# Mutating a minibinder against Thalassospira phosphoglycerate mutase

Target, phosphoglycerate mutase from Thalassospira (possibly a single domain): MIYAAEKFDFPSLPFVFIRHGETDANRAGIIAGSNEPPLNDTGRAQALAIAPLMAMAKWRAVYVSPQDRARTTANLVLADYEAKVLDGLRERHWGDLEGRPIAELCPRFDTPPNGEGFDAMCQRVSFAMQQALAEVSDDLTVIVAHSGVARCILYMTGFEADGPRVPNATPILFRPTKDGWDYENLTENLIKEISA

Starting minibinder, 84 residues: MSRRARIVDFVLSAFERAARGEDLDGVEPDLDLDDDDLEFLAAVMQYVLTGYFEEHGFTPELRRRAREFAKLARRLRREVRARR

Predicted complex (target, then binder):
């Protein structure tokens, strides 16, 4: 969708996105938001299991949310990179809903009480992405963050913000096209394309 | 034996070496890998690590083996790139 991309000035450059590994809040269906649940054993194993795939490419840089679950994921997946923190990549602040069951989430475009509106979140995510992608390179940049950040990116790149959450610790390649954007899970085929 | 079967055998052998506490420095497959082989090799590594976790849970050994696999993958990629 061209309108959303123009509204937020989202950078038209390719990147790889990774949602942090599983936490016990994810497993329990609890809204984490600004809280700091750590990765559980499954989340750490998820991250370790994709490290060999990520080693098949050379990355320009790694940017990460300031939150522990994202930083831990980046350290496990991309151990040879010094991940750079961007505050704008933090998860949505869900305000009074934090700690409650996910079934109690308000609609995405409503602002939760004492929390963050979706448009405000998209603005800060766009600014963070502008910083992360400021230097153009043949090597792509990796972004490690949260499901809410992924939803902002999807919305700003012309896709539905609502729908199934992106899987934990699953690398996703986002690429601009002539008329918009494509995204797909980083797979065997994509290693060939980005290694060219 | 097919190229893919040889890659699977190589990954399993490397996993067993790591289980004995050996690093994987200098470990080479007995075939000249290309880019398609590297993609398959990475997929096999991920499958093996996931299976280990499902059977044994999260252990210090899982972390160590995953690190050795990542180092091996990075080195083999560099070698394939150097031949292009």
């Amino acid at each position: 969708m061209i309108y959303a991309a123009e509204k937020f000035d989202f950078p038209s450059l390719p990147f790889v996105f990774i949602r942090h590994g599983e936490t016990d809040a994810n497993r329990a269906g609890i809204i984490a938001g600004s809280n700091e649940p750590p990765l559980n054993d499954t989340g750490r194993a998820q991250a370790l299991a994709i490290a060999p795939l990520m080693a098949m490419a050379k990355w320009r840089a790694v940017y990460v949310s300031p939150q522990d679950r994202a930083r831990t994921t980046a350290n496990l997946v991309l151990a040879d990179y010094e991940a750079k923190v961007l505050d704008g990549l933090r998860e949505r602040h869900w305000g009074d809903l934090e700690g409650r069951p996910i079934a109690e989430l308000c609609p995405r475009f409503d602002t939760p009480p004492n929390g963050e509106g979706f448009d405000a979140m998209c603005q800060r995510v766009s600014f963070a992405m502008q910083q992360a992608l400021a230097e153009v390179s043949d090597d792509l940049t990796v972004i490690v963050a949260h499901s809410g950040v992924a939803r902002c990116i999807l919305y700003m790149t012309g896709f539905e913000a609502d729908g199934p959450r992106v899987p934990n610790a699953t690398p996703i390649l986002f690429r601009p096209t002539k008329d918009g954007w494509d995204y797909e899970n980083l797979t065997e085929n994509l290693i060939k394309e980005i290694s060219a | 034996m097919s190229r893919r079967a040889r890659i699977v055998d190589f990954v399993l052998s490397a996993f067993e070496r790591a289980a004995r506490g050996e690093d994987l420095d200098g470990v080479e497959p007995d075939l000249d890998l290309d880019d398609d082989d590297l993609e398959f090799l990475a997929a096999v590594m991920q499958y093996v690590l996931t299976g280990y976790f499902e059977e044994h849970g999260f252990t210090p050994e899982l972390r160590r083996r995953a690190r050795e696999f990542a180092k091996l993958a990075r080195r083999l990629r560099r070698e394939v790139r150097a031949r292009r």

The site centred on a mostly helical stretch of the target from Asp41 to Met56, rich in alanine and other nonpolar residues. Leu76, Asp80 and the C-terminal segment around Lys192 lay alongside. The starting binder covered this surface with helices 2 and 3 and the loop between them.

All structures and binding changes here came from computer prediction, not experiment. Each design was made from, and compared with, the best one so far, called the template.

## R63K and A66P

Arg63 and Ala66, both in binder helix 3, rested against target Leu48. Mutating them together was predicted to impair binding, and the starting design remained the template. The variant could not be placed on the target with confidence. Proline lacks the amide hydrogen that a helix needs, so it may have distorted helix 3, but its effect could not be separated from that of the lysine.

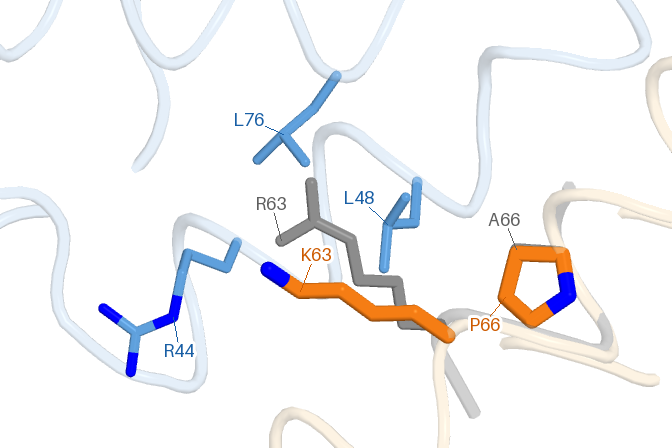
R63K and A66P overlaid on the earlier design's pose near target Arg44, Leu48 and Leu76, with old side chains gray, new ones orange and target residues blue. Here and below, any dashes link polar atoms that lie close in one sampled model; the text follows the consensus of the predictions, so the two can differ.

## A43L

Ala43, in binder helix 2, only grazed target Glu188. With leucine in its place, predicted affinity increased greatly, and this design became the template.

Leu43 itself just brushed target Thr187. Elsewhere, binder Arg77 gained a hydrogen bond to the backbone of target Ala55, while binder Glu39 came away from target Glu188. So light a contact hardly explained the gain, though leucine may have helped the helices settle into a better position.

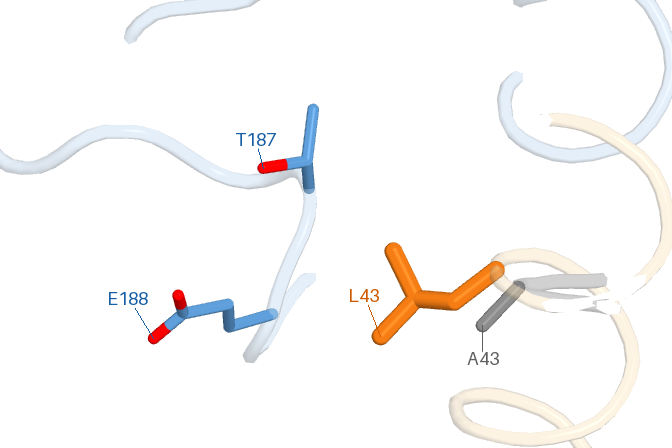
A43L beside target Thr187 and Glu188.

## A73V

Binder Ala73, in helix 3, lay against target Pro52 and Met56. Valine here was expected to enhance affinity, and the mutation was carried forward.

Val73 kept both contacts and added target Ala55. Binder Arg74 also came to rest on Ala55, and binder Glu39 on Met56. The two extra methyl groups probably filled a little spare room over this nonpolar patch.

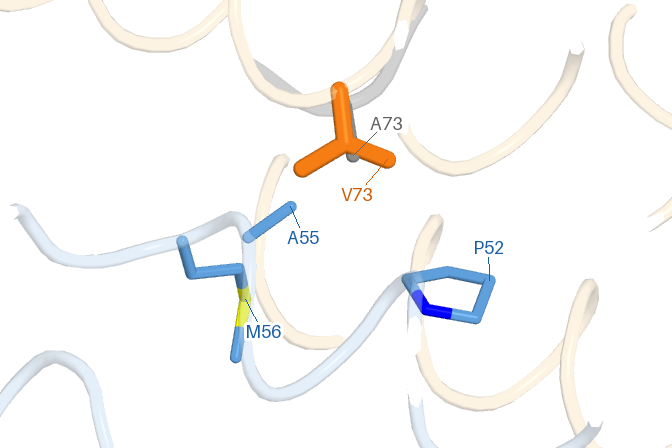
A73V with target Pro52, Ala55 and Met56.

## L49M

Leu49, in binder helix 2, covered target Ala49 and Pro52. Its mutation to methionine was predicted to be severely damaging, so leucine stayed.

Met49 touched the same two residues, but binder Arg77 lost its hydrogen bond to the target Ala55 backbone. Branched leucine may have fitted this surface more snugly than the long, flexible methionine, with the difference felt farther along the interface.

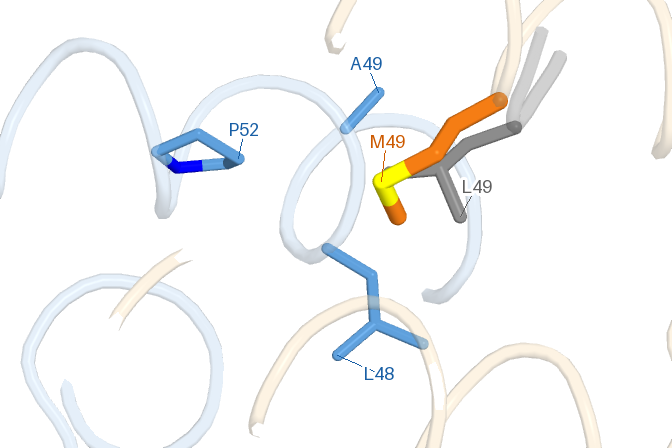
L49M with target Leu48, Ala49 and Pro52.

## R81A

Arg81, near the end of binder helix 3, had hydrogen-bonded to target Ser195 in the starting design, but in the template it only skimmed target Met56. Shortening it to alanine was predicted to be tolerated, with no clear gain, and the template was unchanged. Ala81 made no lasting contact, which suggested that the arginine had been contributing little by this stage.

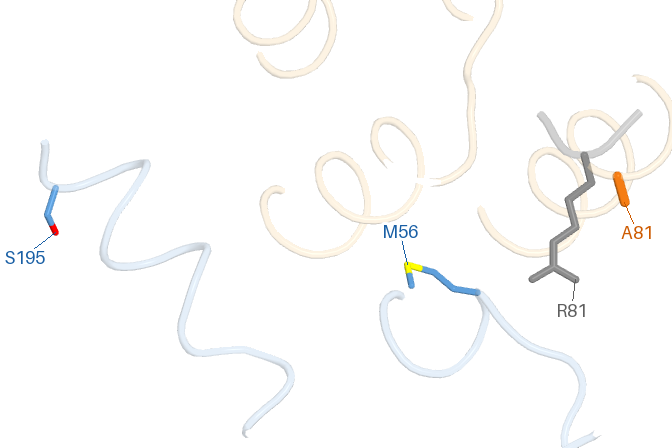
R81A near target Met56 and Ser195.

## Q46M and F58Y

Gln46, in binder helix 2, touched target Ala49 and Leu53. Phe58, in the following loop, lay across target Asp41, Arg44, Ala45 and Leu48. The double mutation was predicted to improve binding, and both changes entered the template.

Met46 contacted target Ala49 and Thr187, while Tyr58 kept all of the phenylalanine's partners except Ala45. Methionine plausibly suited the nonpolar surroundings better than an amide, and tyrosine preserved the ring while adding a hydroxyl near charged residues. Neither mutation could be credited alone.

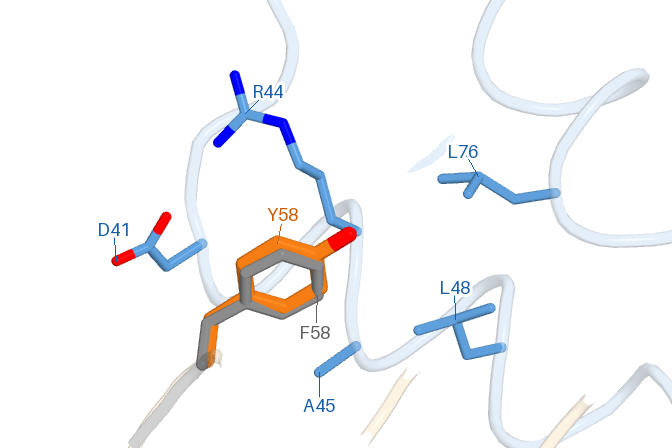
F58Y with target Asp41, Arg44, Ala45, Leu48 and Leu76.

## Y58I

The binder's new Tyr58 spanned target Asp41, Arg44 and Leu48. When it was mutated to isoleucine, predicted affinity decreased sharply, and tyrosine was retained.

Ile58 still touched Asp41 and Arg44 but no longer reached Leu48. Both phenylalanine and tyrosine had made that contact, so the position seemed to need the reach and flat face of an aromatic ring.

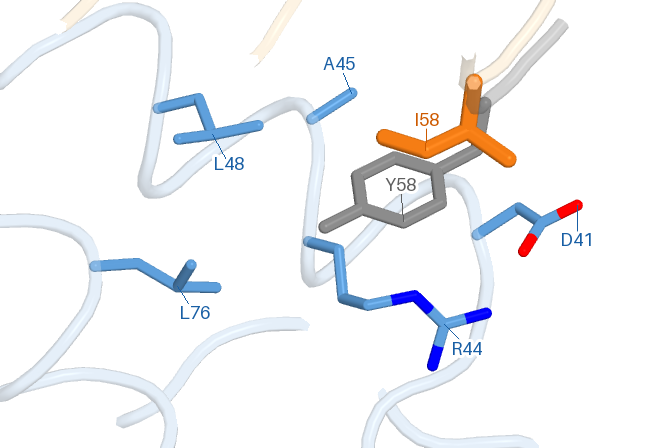
Y58I with target Asp41, Arg44, Ala45, Leu48 and Leu76.

## E39D and F53Q

In binder helix 2, Glu39 leaned on target Met56, and Phe53 covered target Asp41, Thr42 and Ala45. This pair of mutations was expected to reduce affinity substantially and was not kept.

Asp39 met target Leu190 instead, and Gln53 held on to Ala45 alone. Binder Leu43 gained a contact with target Ile191, and binder Arg4 a hydrogen bond to the target Ile194 backbone, but these did not compensate. Losing the broad phenyl ring was a likely cost, although the aspartate may have contributed.

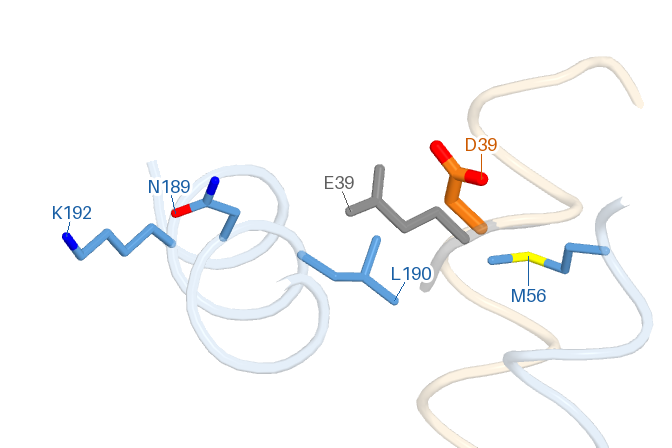
E39D with target Met56, Asn189, Leu190 and Lys192.

## A70R

Binder Ala70, in helix 3, faced target Ala51. Arginine at this position was predicted to impair binding heavily, and the template stood.

No reliable bound arrangement emerged for the variant. Two facing alanines let helices approach closely, and there was probably no room between them for a long, charged side chain.

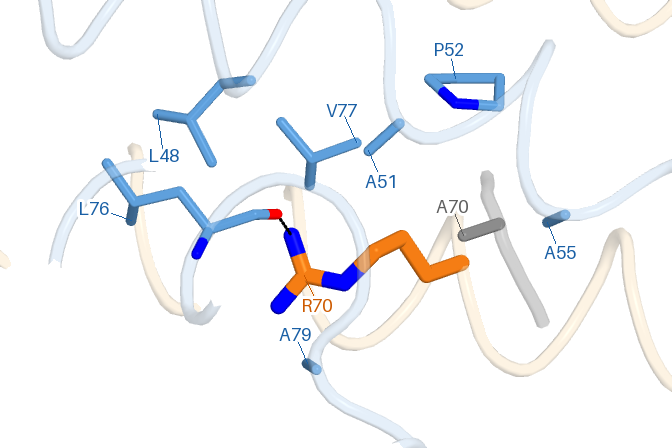
A70R with target Leu48, Ala51, Pro52, Ala55, Leu76, Val77 and Ala79.

## E39N and M46W

Binder Glu39 touched target Met56, and binder Met46 touched target Ala49 and Thr187. Mutating both brought a large decrease in predicted affinity, so neither change was adopted.

Asn39 stayed on Met56, while Trp46 kept Ala49 and exchanged Thr187 for target Ile50. The rigid indole may have been too bulky for this spot, but the contacts did not reveal which mutation was responsible.

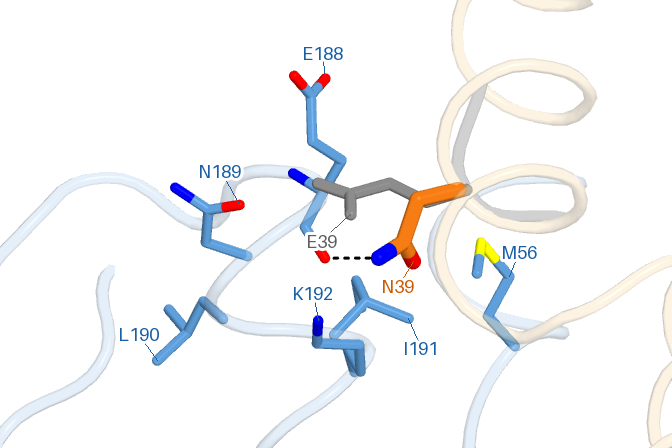
E39N with target Met56 and the segment from Glu188 to Lys192.

## M46Q and V73L

This design returned binder Met46, which lay on target Ala49 and Thr187, to glutamine. It also enlarged binder Val73, which lay on target Pro52, Ala55 and Met56. The combination was predicted to be highly damaging and was set aside.

Gln46 contacted target Ala49 and Ile50. Leu73 lost Ala55, and binder Ala70 parted from target Ala51. Leucine may have propped helix 3 away from the target where the shorter valine had fitted, though the loss of methionine could also have mattered.

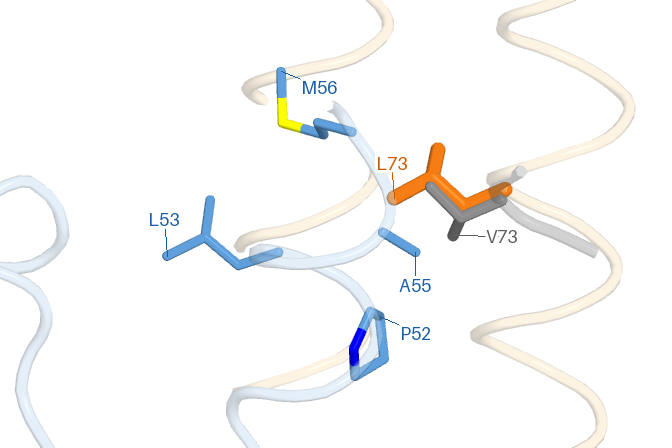
V73L with target Pro52, Leu53, Ala55 and Met56.

## M45W

Met45, in binder helix 2, sat against target Pro52. Tryptophan here was expected to reduce affinity markedly, and methionine remained in the template.

The variant's position on the target was too uncertain to assign contacts. Binder Leu49 and Val73 also converged on Pro52, so a large, rigid ring probably crowded an already well-filled region.

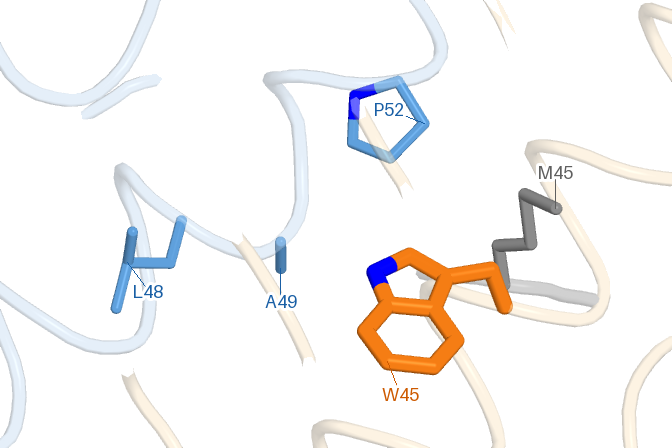
M45W with target Leu48, Ala49 and Pro52.

## E39A and R78D

Binder Glu39 still rested on target Met56, whereas Arg78, in binder helix 3, had no persistent partner on the target. Together the two mutations were predicted to be advantageous, and this design became the template.

Ala39 touched target Glu188, and Asp78 remained out of contact. Binder Met46 gained target Leu53, while binder Phe69 lost target Pro52. Alanine favors helices and removed a negative charge near Glu188, either of which may have helped. Asp78 could also have acted indirectly, by offsetting the many arginines of helix 3.

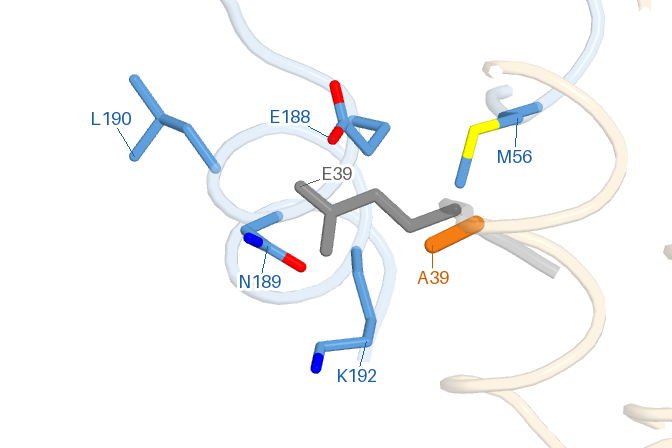
E39A with target Met56, Glu188, Asn189, Leu190 and Lys192.

## D32P

Asp32, in the binder loop before helix 2, made no regular contact with the target. Proline left predicted affinity about the same and was not carried forward. Pro32 was likewise clear of the target, and the loop apparently accommodated its constrained backbone.

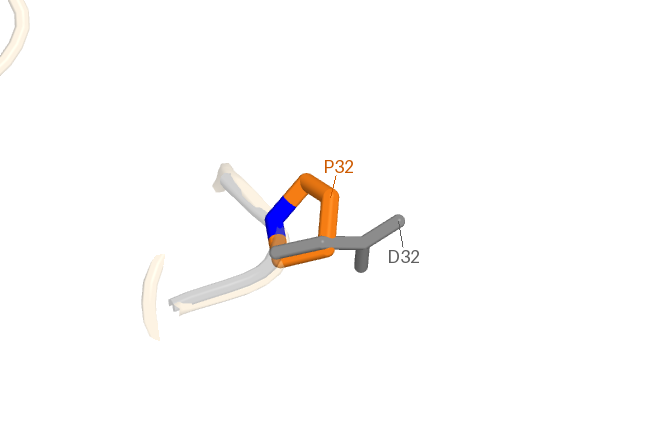
D32P, with no target residue close enough to show.

## G26D

Gly26 lay in the same binder loop, also away from the interface. Aspartate was predicted to be neutral for binding, and the template kept its glycine. Asp26 found no partner on the target, so the added charge presumably just faced solvent.

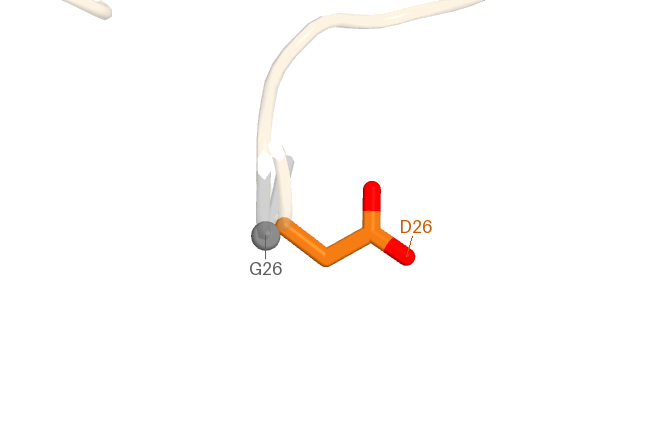
G26D, with no target residue near enough to be drawn.

## A5E and G26D

Neither Ala5, in binder helix 1, nor Gly26 had a stable contact with the target. Making both acidic was expected to have little effect on affinity, and the template again went unchanged. Glu5 and Asp26 stayed off the interface, probably too far away for their charges to matter.

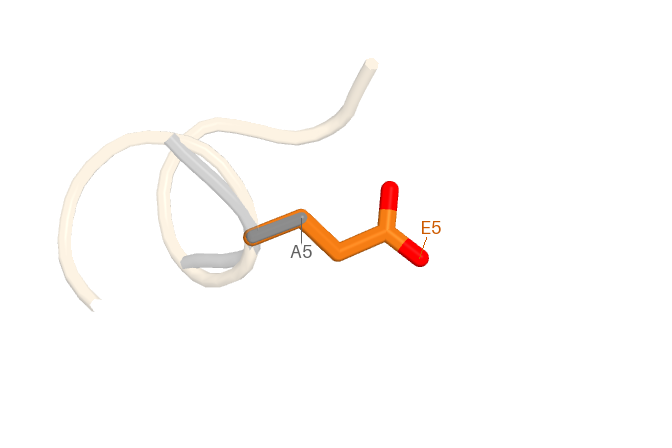
A5E, with no target residue within drawing range.

## The final design

The best design overall: MSRRARIVDFVLSAFERAARGEDLDGVEPDLDLDDDDLAFLALVMMYVLTGYFEEHGYTPELRRRAREFAKLVRRLRDEVRARR

It carried E39A, A43L, Q46M, F58Y, A73V and R78D. It was predicted to bind far better than the starting design, and its interface was modelled with confidence.

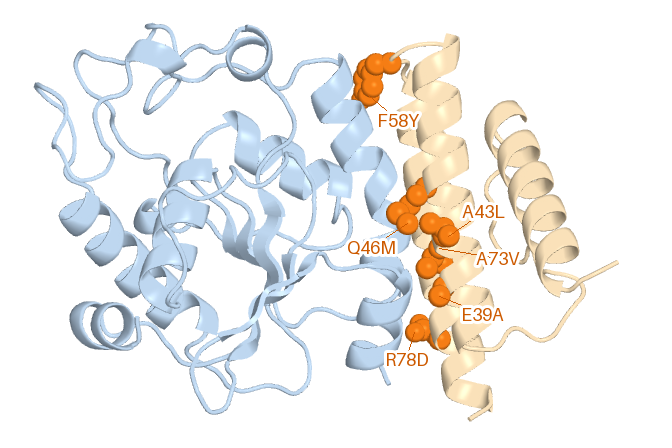
The final complex, with the target pale blue, the binder pale orange and side chains that differ from the start as orange spheres.

## What this target wants from a binder

The predictions favored closely fitted nonpolar side chains along the target helix. At the centre, binder Met45, Leu49 and Val73 surrounded target Pro52, with Ala42 on target Met56 and Met46 on target Leu53. Small binder residues, Ala66 and Ala70, faced target Leu48 and Ala51. At one end, the aromatic rings of binder Phe53 and Tyr58 covered the stretch from target Asp41 to Leu48.

Binder Leu43 gave the one large predicted gain from a single mutation, and finished against target Glu188 alongside Ala39. Alanine at binder position 39, methionine at 46 and tyrosine at 58 were favored only as parts of double mutations.

Polar contacts lined the rim. Binder Asp36 and Arg74 formed salt bridges with target Lys192 and Asp80, respectively, and binder Arg77 hydrogen-bonded to the backbone of target Ala55 and Ala57. None of these three binder residues was mutated, so their importance went untested. Changes at binder positions 5, 26, 32 and 81 made little predicted difference.

The predictions argued against bulky replacements at binder positions 45 and 70, methionine at 49 and loss of the ring at 58. Less certainly, since each came with a second mutation, they disfavored tryptophan at 46, glutamine at 53, proline at 66 and leucine at 73. Across this surface, the shape of a side chain appeared to matter as much as its hydrophobicity.